# Interface edits in a minibinder against a MarR family regulator

The target was a bacterial MarR family transcriptional regulator.

Target sequence: MRTVVGIRRGQQQAKRAHQASSHSEAPTPTVWFASWRQLAGVLSDENRALLRLMQERQPRTVLELAELSGRAASNLSRTLRNLEGYGLVKLHRSPDTRAVRPEALATEFLVVLD

Starting minibinder: NDEEWKKKLKEILEELKKFQKKANELGNDIGKSMVKFFMEFAYSTQSEEEFKDLAEAYKEFKEEVKEVLQ

Predicted starting complex, target first:
Amino acid sequence: MRTVVGIRRGQQQAKRAHQASSHSEAPTPTVWFASWRQLAGVLSDENRALLRLMQERQPRTVLELAELSGRAASNLSRTLRNLEGYGLVKLHRSPDTRAVRPEALATEFLVVLD
Amino acid sequence: NDEEWKKKLKEILEELKKFQKKANELGNDIGKSMVKFFMEFAYSTQSEEEFKDLAEAYKEFKEEVKEVLQ
């Protein structure tokens, strides 16, 4: 599962990338980073391994993922919410249960530039 | 058949290997990850047009990675 990510410099470039949405030939990133440093931090080896673990093991809860990954549940919850904010994870919440099911939305990445 | 951009790409890859070595020596995880992603981007380059995009991005990347590896 491959996701297109982009690097967008500054807020002025973000505004121009939005305006350029009429450009039809280049793939449109679903996730934007402000710099190579931010991209490398969010898509660290640890976070990419976590995303692959989620895809491979299909944990039914965040607690189960904590057990599989060996991470403390509170640290894992923070990481998952951060990744959800970037569109890399979906946290499925149901009114019928308090358990949250994490889902990886991306495990491999193609970087494009604006 | 113009091989000039391929020669320049090889030069960028050699510079990336030097950054990788320095990141490893320093134990700098952010620097390691930065170089890893940029190398993957560089290896995907298949044309002169793609190389022009890569070369422009490398100017910014080089400044960022040097700052990280200070």

Nothing was measured at the bench: all structures and effects on binding are a model's predictions.

## Helix 2 beside target A40

The first variant made the edit S33->K in binder helix 2, where serine had rested against target A40 and hydrogen-bonded to its backbone. Predicted affinity was higher, making this the best design so far. K33 reached target S44, binder I30 and F37 gained contacts with target R37 and W36 respectively, and binder V68 left R37. The added packing may have outweighed both the lost hydrogen bond and a new like-charge approach between binder E40 and target D45.

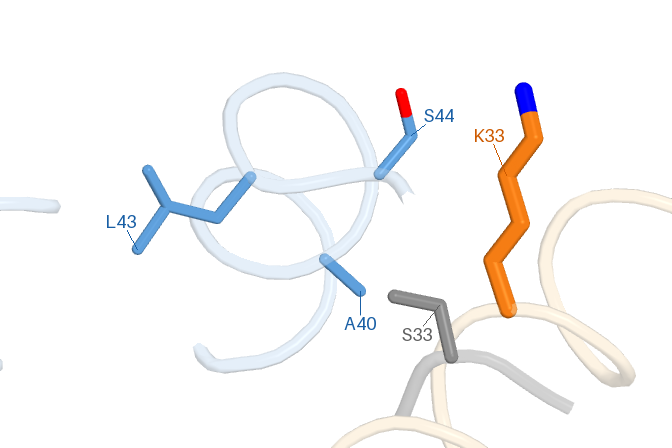
S33->K near target A40, L43 and S44, with the old side chain gray, the new one orange and target residues blue. Here and below, any dashes link polar atoms that lie close in one sampled model; some don't hold up in repeat predictions, and the text doesn't count them.

## Helix 3 against target W36

Next came E64->F, replacing a glutamate that touched target S35 and W36, formed a salt bridge with R9 and hydrogen-bonded to the backbone of W36 and R37. The edit was predicted to be severely damaging. No reliable complex emerged, probably because phenylalanine cannot accept those hydrogen bonds.

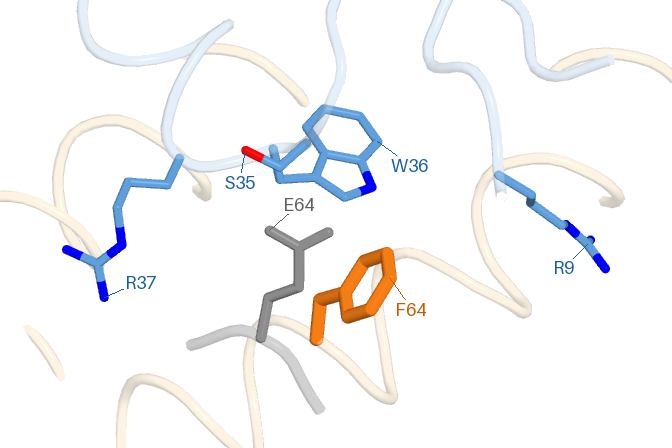
E64->F beside target R9, S35, W36 and R37.

The same glutamate was changed by E64->W, together with F61->W at a ring that lay against target W36. Predicted affinity was far lower than for the best design so far, and the binder's placement became uncertain. Lost hydrogen bonds or crowding by the large indoles could each have been responsible.

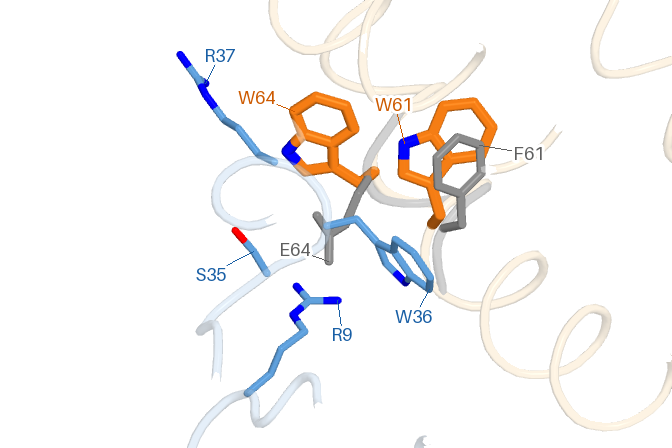
F61->W and E64->W laid onto the earlier pose, near target R9, S35, W36 and R37.

## Charged and nonpolar contacts along helix 2

E40->G removed a binder side chain that paired with target R48 but also sat near the like-charged D45. This was predicted to be tolerated, with little change, and was not carried forward. Glycine made no lasting contact, so perhaps the lost attraction and the relieved repulsion roughly cancelled.

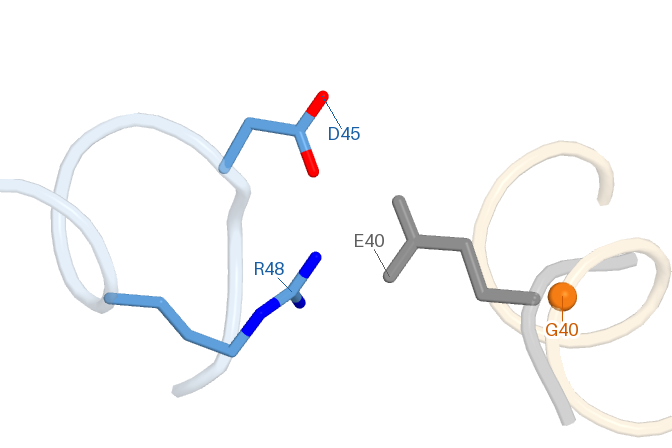
E40->G opposite target D45 and R48.

Another variant combined E40->P with M34->G, at a methionine nestled among target W36, R37 and A40. The pair was expected to reduce affinity sharply. The model found no convincing bound arrangement, plausibly because the methionine's packing was gone and both glycine and proline tend to destabilize helices.

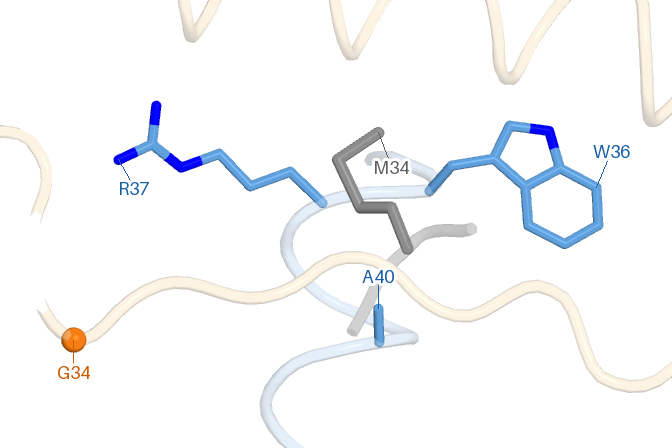
M34->G overlaid on the earlier pose, with target W36, R37 and A40.

Binder I30, which leaned on target R37, received the edit I30->W. Predicted affinity was much lower. There was no dependable structure to show why, though tryptophan may have been too bulky for the site.

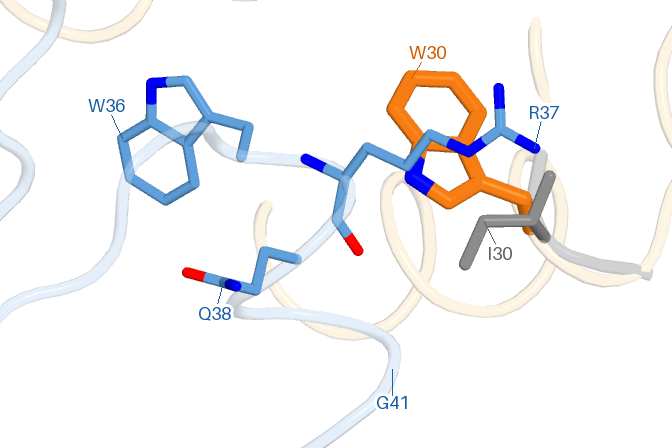
I30->W placed on the earlier pose, near target W36, R37, Q38 and G41.

## The surface around target W36 and L113

In helix 3, A57->S and F61->I changed residues that touched target L113 and W36 respectively. Together they were predicted to be highly damaging, and the binder could not be placed with confidence. Serine adds polarity at a nonpolar contact and isoleucine lacks a flat ring, but this variant could not separate the two effects.

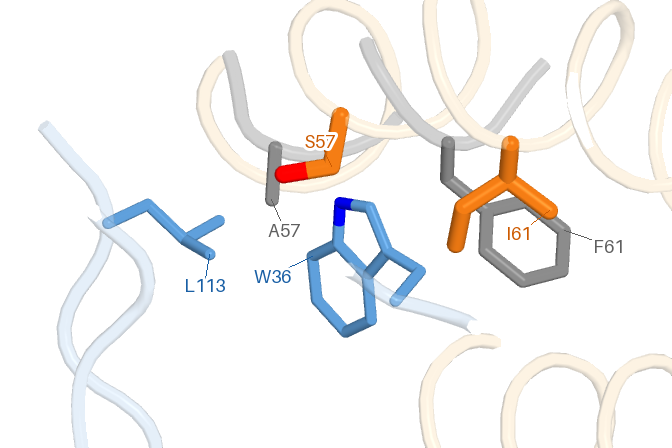
A57->S and F61->I with target W36 and L113.

F41->L was paired with E60->Q; binder F41 had contacted target W36, while E60 only grazed R9 and W36. The combination was expected to enhance affinity, and both edits joined K33 in the best design so far. L41 touched target V111 as well as W36, and Q60 settled against W36. A closer fit around that tryptophan was a likely reason, although neither edit was tried alone.

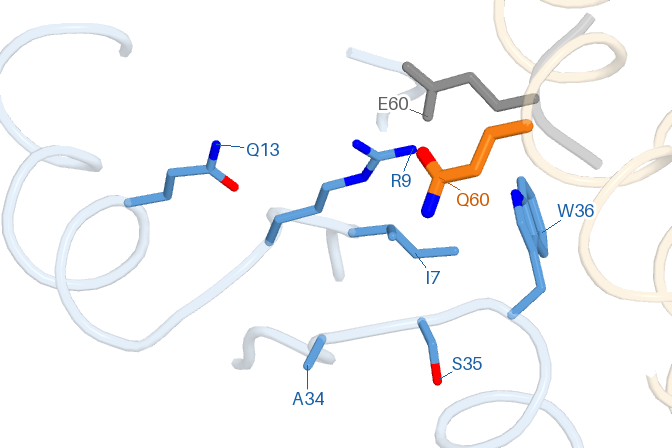
E60->Q among target residues including R9, S35 and W36.

F61->I was then tried by itself, again replacing the ring against target W36. Relative to the updated design, predicted affinity was far lower, with no trustworthy pose. The edit thus needed no help from A57->S to do harm, suggesting that a shorter, branched side chain could not reproduce phenylalanine's packing.

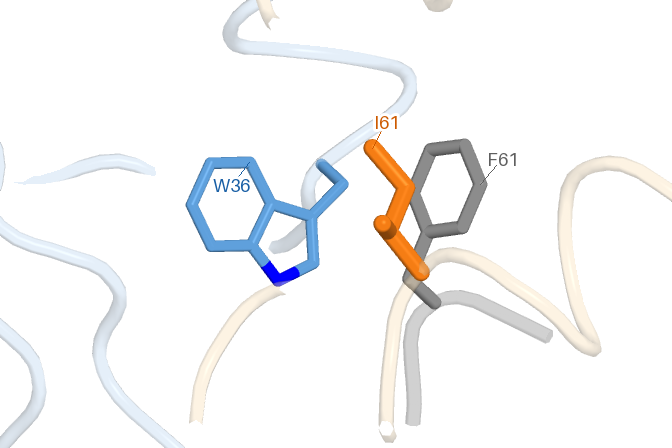
F61->I next to target W36.

Nearer the start of helix 3, D53->K replaced an aspartate that only brushed target L113. It was predicted to be strongly advantageous and was kept in the best design so far. K53 lay against L113, while binder F37 lost its contact with target R48. Lysine's long hydrocarbon stem probably suited leucine better than a short carboxylate did, and the reversed charge may also have mattered.

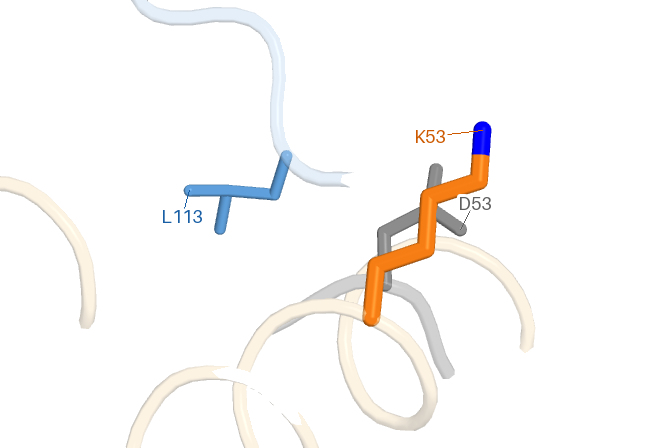
D53->K beside target L113.

## The contacts with target W36 and R37

M34->V changed the binder methionine that spanned target W36, R37 and A40. A large reduction in affinity was expected, and the model gave no clear binding mode. Valine is also hydrophobic, but probably lacked the reach to fill the same space.

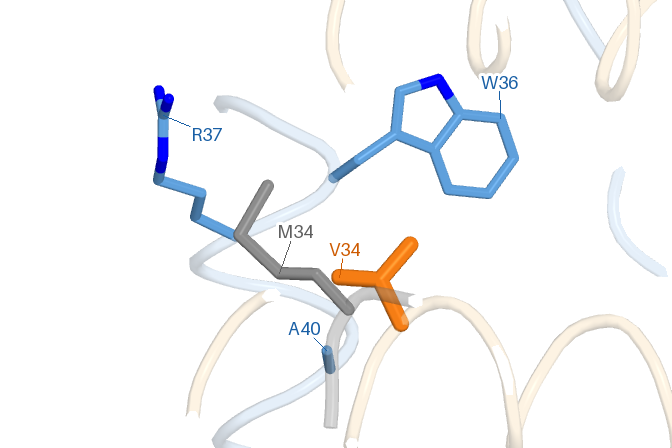
M34->V facing target W36, R37 and A40.

With E64->R, the charge was reversed at the residue that touched target S35 and W36 and bonded to the backbone of W36 and R37. Predicted affinity was much lower, and the complex was poorly defined. Arginine's side chain donates hydrogen bonds, so, like phenylalanine and tryptophan, it presumably could not stand in for an acceptor.

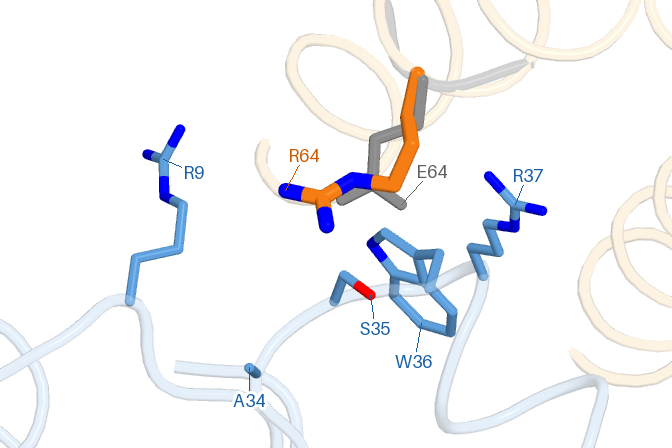
E64->R superimposed on the earlier pose, near target R9, S35, W36 and R37.

F61->P put proline in place of the helix 3 ring that met target W36. This was predicted to be very damaging. No credible pose remained, likely reflecting both the missing ring and a distorted helix.

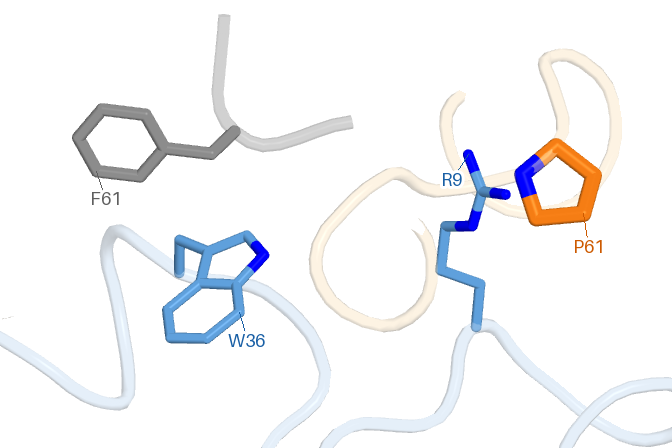
F61->P laid onto the earlier pose, with target R9 and W36.

## The nonpolar patch and its rim

The next variant carried F37->Y and K53->E. Binder F37 had sat among target W36, L39, L43 and V111, and K53 against L113. The edits were expected to reduce affinity greatly, and left the binding geometry unresolved. A hydroxyl in a nonpolar pocket, the return of an acid to position 53, or both could explain this.

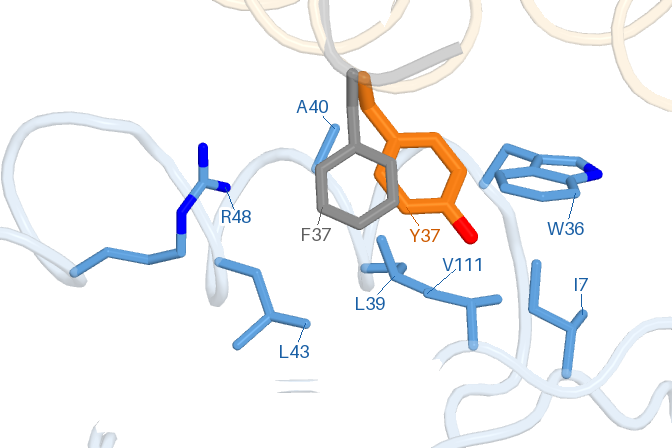
F37->Y on the earlier pose, among target residues including W36, L39, L43 and V111.

The binder's own S44, which had no persistent contact with the target, was changed by S44->K. Predicted affinity was essentially unchanged, so serine stayed. Lysine found no steady partner either, as would fit a position outside the interface.

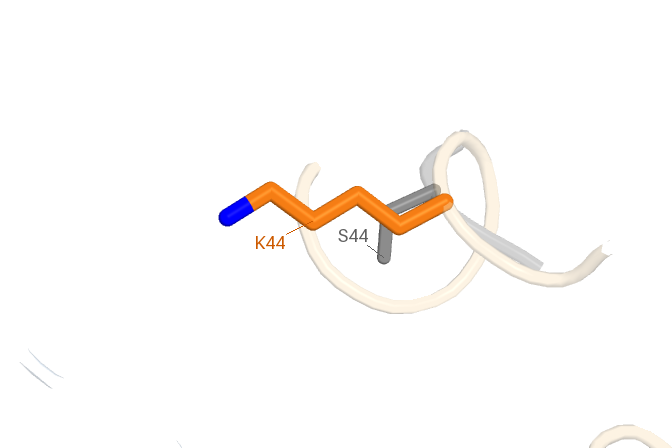
S44->K on the binder, with no target residue near enough to draw.

K53->Q swapped the lysine against target L113 for a neutral amide. Compared with the best design so far, predicted affinity was far lower. Q53 made no stable contact and binder L54 also came away from L113, while binder F37 regained target R48. Simply removing the original acid therefore seemed insufficient: lysine's length, its positive charge or both appeared to matter.

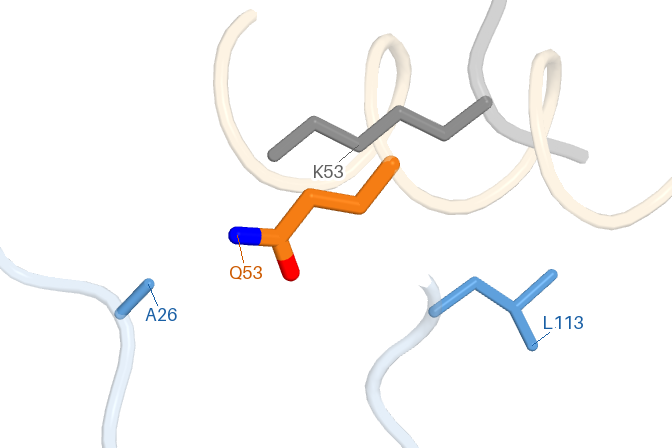
K53->Q with target A26 and L113.

M34->I and F37->D together altered the methionine on target W36, R37 and A40 and the ring among W36, L39, L43 and V111. The pair was predicted to be damaging. I34 lost A40, D37 kept only W36, and binder K36 lost its salt bridge to target D45. Meanwhile binder I30 shifted from target R37 to A40, K33 bonded to the backbone of target L43, and L41 reached target L113. Lost nonpolar packing probably drove the decline, though the contacts did not clearly explain why it was milder than with M34->V alone.

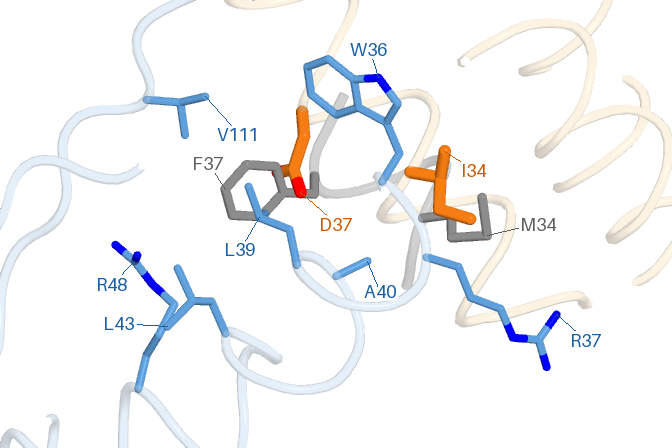
M34->I and F37->D near target W36, R37, L39, A40, L43 and V111.

## The whole interface

The best design overall carried S33->K, F41->L, D53->K and E60->Q, and its predicted affinity was far higher than that of the starting minibinder.

Final sequence: NDEEWKKKLKEILEELKKFQKKANELGNDIGKKMVKFFMELAYSTQSEEEFKKLAEAYKQFKEEVKEVLQ

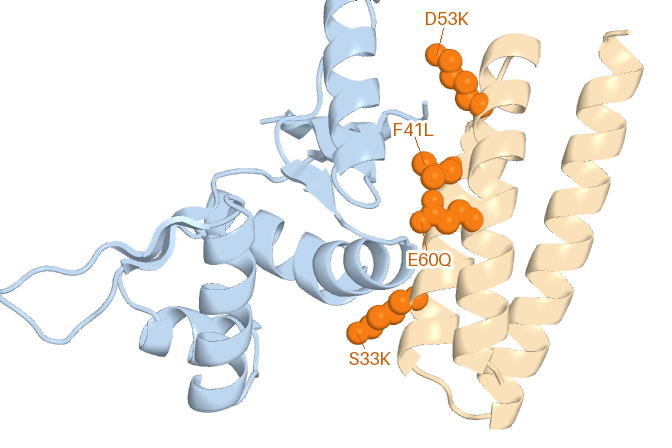
The final complex, with the target pale blue, the binder pale orange and side chains that differ from the start as orange spheres.

The predictions favored a binder that enclosed target W36 with M34, F37, F38, L41, Q60 and F61, with F37 extending onto target L39, L43 and V111. Within that group, they preferred a long, flexible nonpolar side chain at 34 and phenylalanine at 61. Phenylalanine also looked best at 37, although that position, like 41 and 60, was only changed in paired edits. Binder position 64 favored glutamate, which could accept hydrogen bonds from the target backbone at W36 and R37.

Around this core, the predictions favored lysine at binder position 33, beside target A40 and S44, and especially at 53, against target L113. Binder positions 40 and 44 tolerated glycine and lysine respectively. The changes to avoid were tryptophan at 30, shorter side chains at 34, replacement of K53, F61 or E64, proline within the interface helices and, less certainly, polar groups at 37.